Side-chain swaps in a nanobody against an Ig-like domain-containing protein

The target is an Ig-like domain-containing protein from Obtectomera, possibly only part of the full protein: MCHVPKGDKPLTFKWSFNGGDVSLLPGLNIMNVGDMGSVLIIPSVTAKHSGNYTCTASNIVARASHHATLNVKVAPIISPFEFDEAVFYGESIQVMCHIPKGDMPLTLKWSFRDRPLERFDAVTITKMGPRSSILAIPSVTEKHSGNYTCTASNTVASTNHTATLNVQGTLDVI

The starting nanobody, numbered sequentially like the target, is: EVQLVESGGGLVQAGGSLRLSCVASGIIYISTYMAWYRQPPGNERDWVATITIKKIKYADSVKGRFTVSRDNAKNTLYLQMNSLEPEDTATYYCWDFNPFIWGQGTLVTVSS

Structure prediction before any mutation:
């Protein structure tokens, strides 16, 4: 709320967001509260609303401004991923854990059968920028069958997604 | 040594279309895992789409507008971008998992 406890004449209120026109943000309402106040209302807050808000109150004599920062906290959201339904012995497979939304910094971890997953098990994990991690198995065996979980964490929350790998068939010698 | 070279970027008006190409040179015959990424000005690289031998998967922000295809005879990965929006402005990169390499990128600018 932007309120002027004293001031002459009709007051004009102007809102800005990050130094620009507040109308560039979707889903905002501005309401006057009597002659001496203005309220900016965000019915449904998203990460796009994070930033610096300035209210300027003016009349023919003077101008006053008030600044506030809104920090929207966003938990990690993991894009669903799955292994192919039919994965045969000896195939190379890759799956990506991608986090399109969530406050930085993000920590991404993989686990297999509820144990932390490291490269030493013929499974490689490659970080692809701050929001993606790729799990790869150059040549699958039946020992790779099971549940693979990607866990994404930030200061707001920890979330996870699990995909099941089923290795099928017997090893064929060619 | 293997190299990826993107092309087809340029300036386009909102609602327009572009087709990007990624040509692989060297010993890559059929890659089993490739992707398109993009880097908006002043931001980190962001995932666009992944193609494997069996499946293509898209980021939610481009699903229905972008299409990935592959021509194995030409060692070329394509990104067809339709209904472009100003938010699609970025340098677009193709990427290959094995060998682990990035292309140099091609700039796409979408004006309103």

All structures and binding outcomes here come from computed models of the complex, and none is measured.

The first round puts isoleucine in place of Thr32, a CDR1 residue of the binder that only grazes the target's Gln94. The swap is predicted to destabilize the complex. The variant has no reliable pose, and so faint an original contact does little to explain why. The starting design remains the parent sequence.

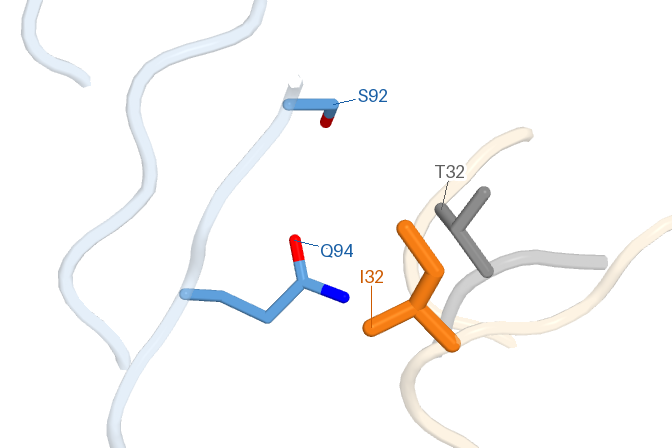
Isoleucine in place of Thr32, near Ser92 and Gln94, with the old side chain gray, the new one orange and target residues blue. These views use one predicted model apiece and draw its polar contacts as dashes; the text counts only contacts that most of the models share.

Next comes phenylalanine in place of Trp95, which lies in CDR3 against the target's Met128 and Ile134. This is predicted to destabilize the complex, and it is dropped. No dependable pose emerges, but the smaller ring probably covers these hydrophobic strand residues less fully.

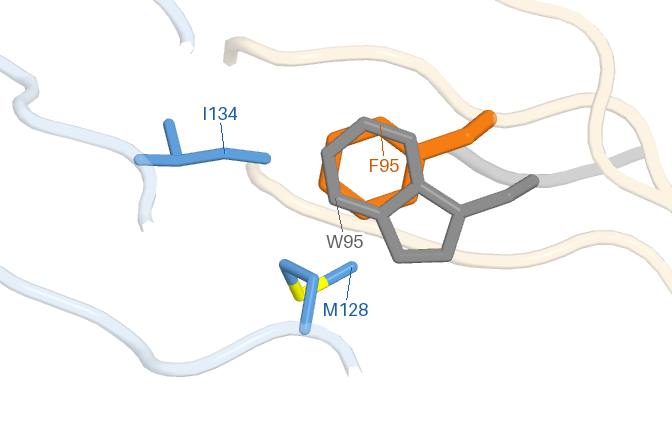
Phenylalanine in place of Trp95, with the target's Met128 and Ile134.

The third round tries asparagine in place of Tyr33, whose CDR1 ring rests on the target's Gln94. The prediction is a less stable complex, so tyrosine stays. The variant's placement is uncertain. Although asparagine can form hydrogen bonds, it may be a poor substitute for a broad, flat packing surface.

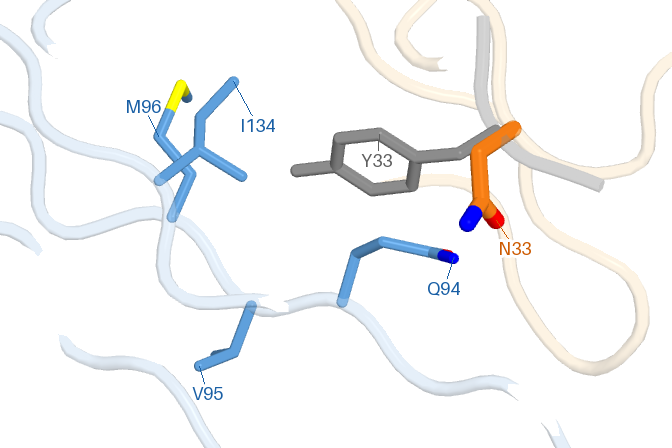
Asparagine in place of Tyr33, laid onto the parent's pose beside the target's Gln94, Met96 and Ile134.

Two CDR2 swaps follow together: arginine in place of Ile53, which has no lasting target contact, and arginine in place of Lys55, which brushes the target's Asp84. Predicted stability is essentially unchanged, and neither is kept. Arg55 forms a salt bridge with Asp84, while Arg53 finds no steady partner. An exposed ion pair may gain little over the solvation it displaces.

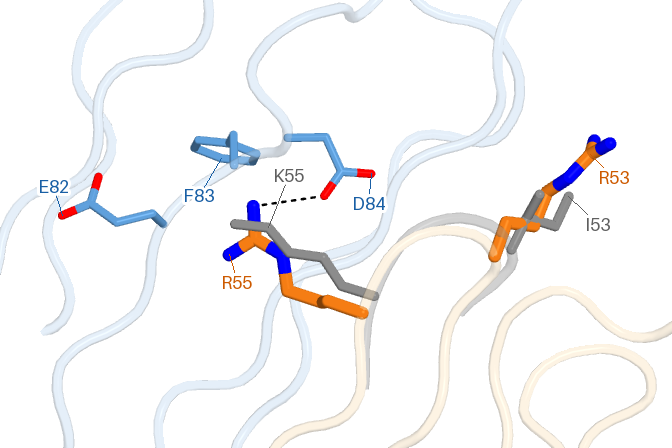
Arginines in place of Ile53 and Lys55, with the target's Glu82, Phe83 and Asp84.

The fifth round again puts arginine in place of Lys55, at the edge of the target's Asp84, now with arginine in place of Lys57, a CDR2 residue hydrogen-bonded to the target's Pro80 backbone. The pair is predicted to stabilize the complex, and the variant becomes the parent sequence.

Arg55 pairs with Asp84. Arg57 hydrogen-bonds to the target backbone at Ser79, Pro80 and Met96 and to the Ser79 side chain, and lies against Phe81. Meanwhile the binder's Lys54 loses its salt bridge to Asp84, and its Glu44 leaves the target's Pro130. Arginine's flat guanidinium group can donate hydrogen bonds in several directions, which plausibly suits this site, though the gain belongs to the two swaps jointly.

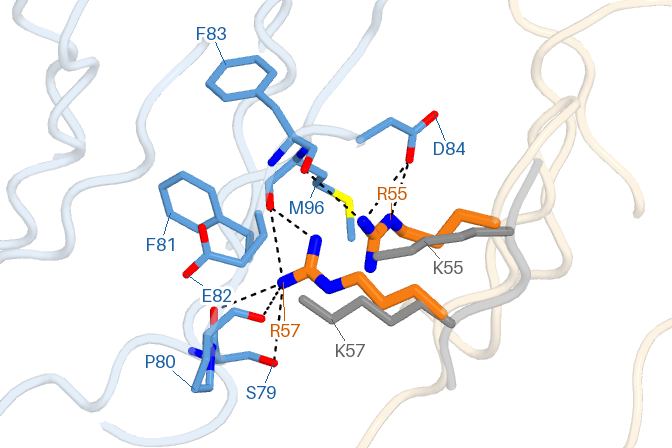
Arginines in place of Lys55 and Lys57, with the target's Ser79 to Asp84 and Met96.

Leucine in place of Arg55 then alters the residue that forms a salt bridge with the target's Asp84. The swap is predicted to destabilize the complex, and arginine is retained. Leucine still touches Asp84, and the binder's Tyr33 gains contact with the target's Ile134, but a hydrocarbon probably compensates poorly for a charged partner beside this acidic loop.

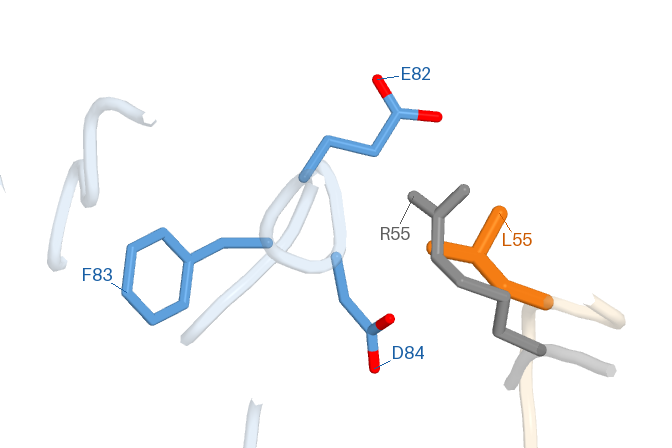
Leucine in place of Arg55, with the target's Glu82, Phe83 and Asp84.

The seventh round combines alanine in place of Tyr33, which rests on the target's Gln94, with isoleucine in place of Phe97, a CDR3 residue lying across Gln94, Ile134 and Ala136. Together they are predicted to destabilize the complex severely, and both are discarded. The models give no trustworthy pose. Removing both rings likely strips much of the packing from these strands, but the cost cannot be divided between the swaps.

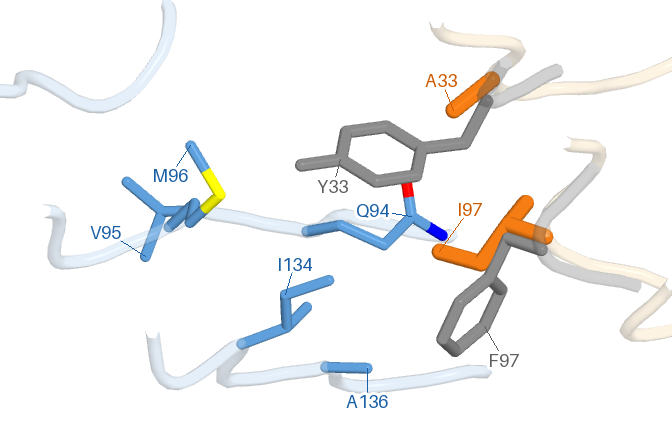
Alanine in place of Tyr33 and isoleucine in place of Phe97, laid onto the parent's pose near the target's Gln94, Ile134 and Ala136.

Glycine in place of Tyr33 next removes the side chain that meets the target's Gln94. A large destabilization is predicted, and the parent sequence stands. Again the pose is unresolved. Glycine offers no side chain for packing and may also loosen the backbone, so this round and the asparagine round both suggest a need for the ring.

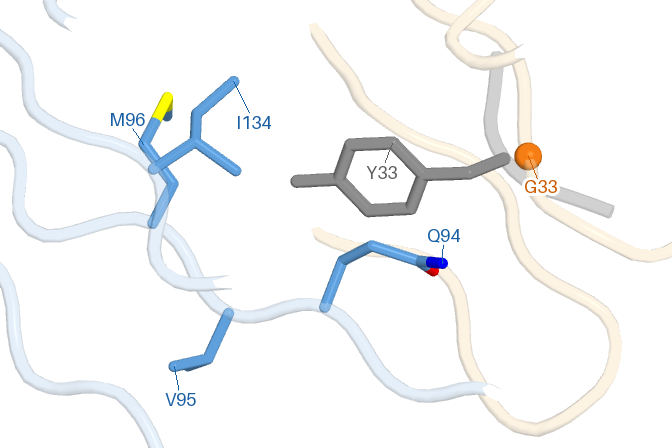
Glycine in place of Tyr33, laid onto the parent's pose beside the target's Gln94, Met96 and Ile134.

The ninth round puts tyrosine in place of Arg57, which hydrogen-bonds to the target's Ser79, Pro80 and Met96 and leans on Phe81. It is predicted to destabilize the complex greatly and is set aside. With no credible pose, the likely explanation is that a rigid ring bearing a lone hydroxyl cannot reproduce arginine's hydrogen bonds.

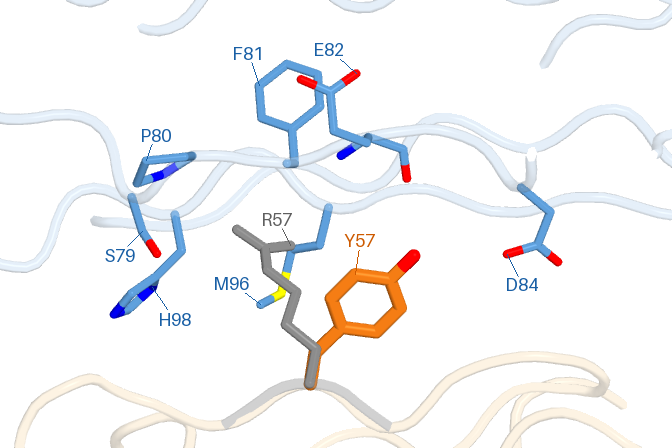
Tyrosine in place of Arg57, laid onto the parent's pose near the target's Ser79, Pro80, Phe81 and Met96.

Methionine in place of Arg57 changes the same contacts with the target's Ser79, Pro80, Phe81 and Met96. Here too the complex is predicted to be far less stable, and Arg57 stays. The variant cannot be placed with confidence. Methionine is long and flexible but has no hydrogen-bond donor in its side chain, which suggests that reach alone is insufficient.

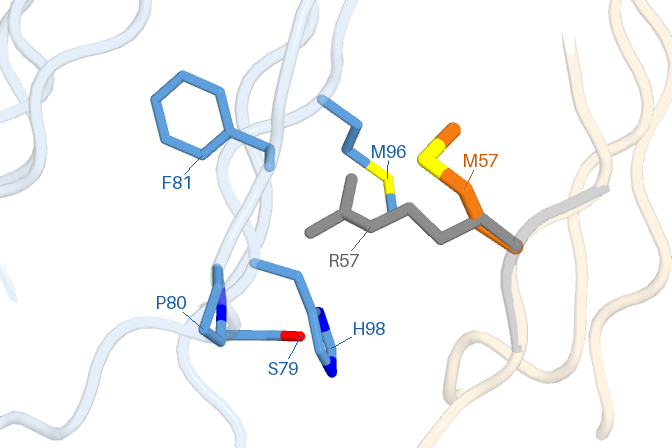
Methionine in place of Arg57, laid onto the parent's pose near the target's Ser79, Pro80, Phe81 and Met96.

The eleventh round tries phenylalanine in place of Tyr33, the ring against the target's Gln94. The swap is predicted to stabilize the complex and enters the parent sequence. Phe33 contacts Ile134 as well as Gln94. In CDR2, Thr52 gains a hydrogen bond to the target's Asp84, Lys54 one to the Glu85 backbone, and Arg55 a salt bridge with Glu85. Unlike asparagine or glycine, phenylalanine preserves the ring, and shedding the hydroxyl may let it settle nearer the hydrophobic Ile134 and shift the neighboring loop.

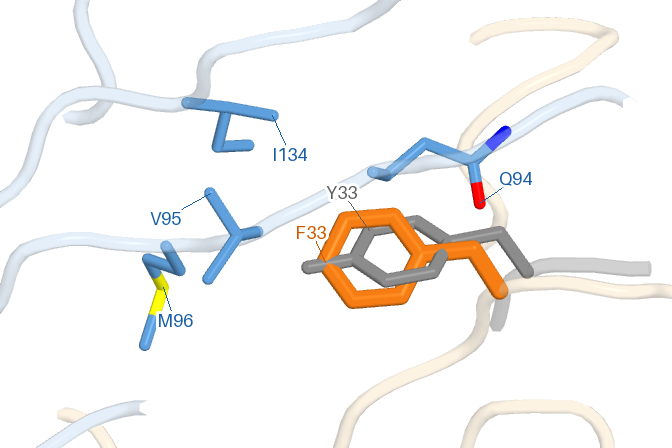
Phenylalanine in place of Tyr33, with the target's Gln94, Met96 and Ile134.

Arginine in place of Ile53 is now tried alone, in a parent sequence where the isoleucine just reaches the target's Asp84. The models predict a more stable complex, and the swap is carried forward. Arg53 forms a salt bridge with the target's Glu91, and the backbones of Arg53 and Lys54 hydrogen-bond to Asp84, although the binder's Phe100 loses contact with the target's Met128. The same arginine has no steady partner in the fourth round, so the intervening swaps may have positioned CDR2 to use it.

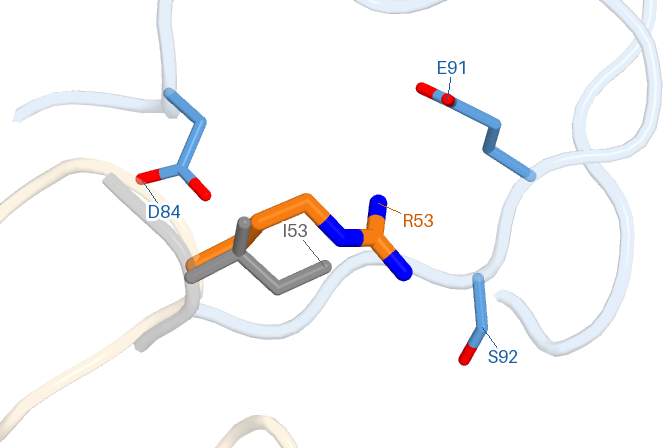
Arginine in place of Ile53, with the target's Asp84, Glu91 and Ser92.

The thirteenth round returns to tyrosine in place of Arg57, which in this newer parent sequence still engages the target's Ser79, Pro80, Phe81 and Met96. The swap is predicted to destabilize the complex sharply and is not adopted.

Tyr57 keeps contact with Phe81 and hydrogen-bonds to the Glu82 backbone, but arginine's hydrogen bonds are gone. The binder's Thr50 leaves Met96, and its Thr52 and Arg53 backbone lose their hydrogen bonds to Asp84. A new salt bridge from Arg53 to Asp84, and Phe100 settling on the target's Thr126 and Met128, apparently cannot make up the loss.

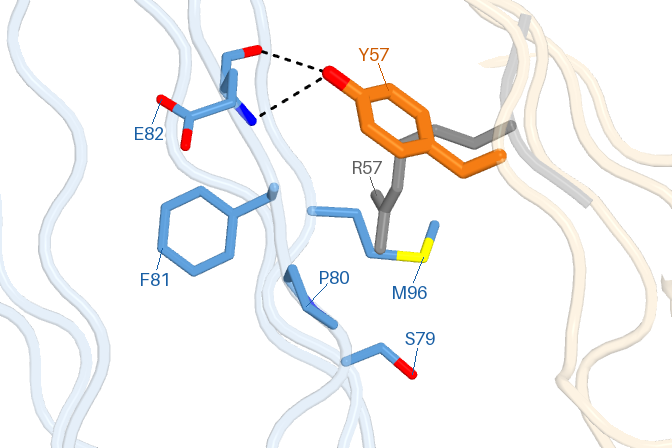
Tyrosine in place of Arg57, with the target's Ser79 to Glu82 and Met96.

Aspartate in place of Arg57 reverses the charge facing the target's Ser79, Pro80, Phe81 and Met96. Destabilization is predicted, though less than with tyrosine, and the parent sequence is unchanged. Asp57 holds no steady contact, Thr50 leaves Met96, and Arg53 loses its bonds to Asp84 and Glu91. New hydrogen bonds join the binder's Tyr37 to the target's Ser132 and its Arg55 to the Glu82 backbone. A short carboxylate presumably cannot serve backbone carbonyls that need a donor, but the contacts do not explain the smaller penalty.

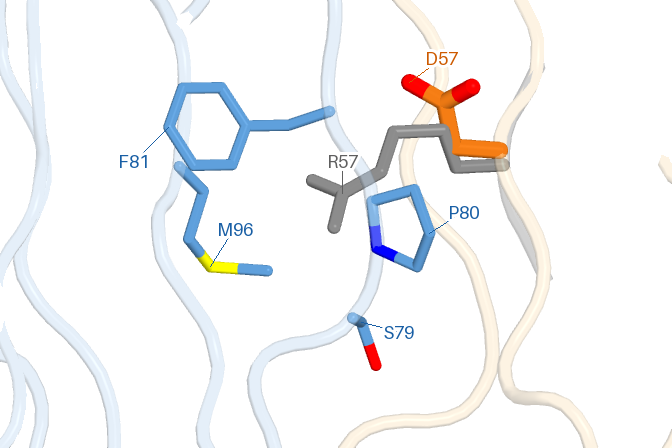
Aspartate in place of Arg57, with the target's Ser79, Pro80, Phe81 and Met96.

The fifteenth round puts tyrosine in place of Arg53, which pairs with the target's Glu91 and bonds to Asp84 through its backbone. This is predicted to destabilize the complex, so arginine stays. Tyr53 makes no persistent target contact, suggesting that bulk without positive charge, as with the original isoleucine, is of little use here.

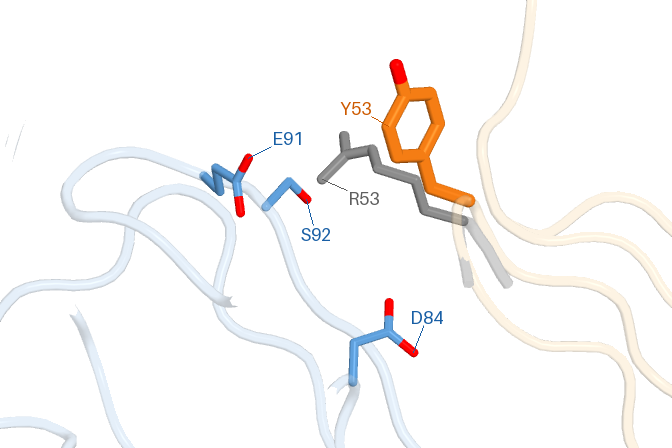
Tyrosine in place of Arg53, with the target's Asp84, Glu91 and Ser92.

The best design is the one from the twelfth round, carrying Phe33, Arg53, Arg55 and Arg57. It is predicted to form a much more stable complex than the starting nanobody, with moderate confidence in the modelled interface.

Its sequence is: EVQLVESGGGLVQAGGSLRLSCVASGIIYISTFMAWYRQPPGNERDWVATITRKRIRYADSVKGRFTVSRDNAKNTLYLQMNSLEPEDTATYYCWDFNPFIWGQGTLVTVSS

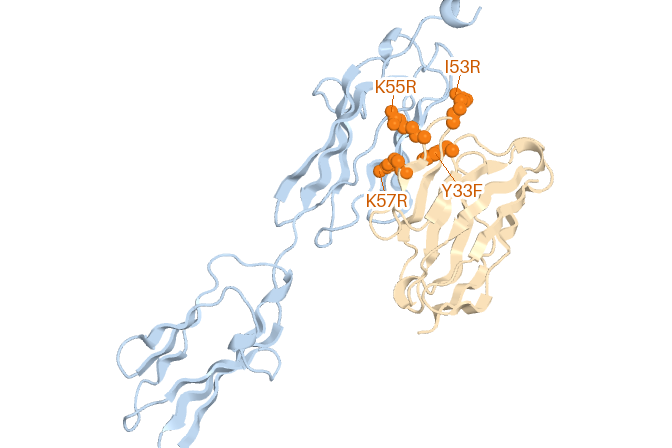
The whole final complex, with the target pale blue, the binder pale orange and side chains that differ from the start as orange spheres.

On the target's strands, the predictions favor aromatic packing. The binder's Phe33 and Phe97 cover Gln94 and Ile134, and Trp95 spans Ile134 and Met128. Position 33 does best with a ring lacking the hydroxyl, and position 95 prefers tryptophan to phenylalanine. Framework residues also take part, though no round tests them: Tyr37 and Trp102 meet Met128, and Trp47 meets Met96 and His98.

Along the target's loops, the predictions favor positive charge and hydrogen-bond donors in CDR2. Arg57 ties the Ser79 to Phe81 stretch to the Met96 backbone, Arg55 pairs with Glu85, and Arg53 reaches Glu91 once the other swaps are present, with Thr52 and Lys54 holding Asp84. The models disfavor isoleucine at 32, small side chains at 33, uncharged replacements at 53 and 55, and tyrosine, methionine or aspartate at 57.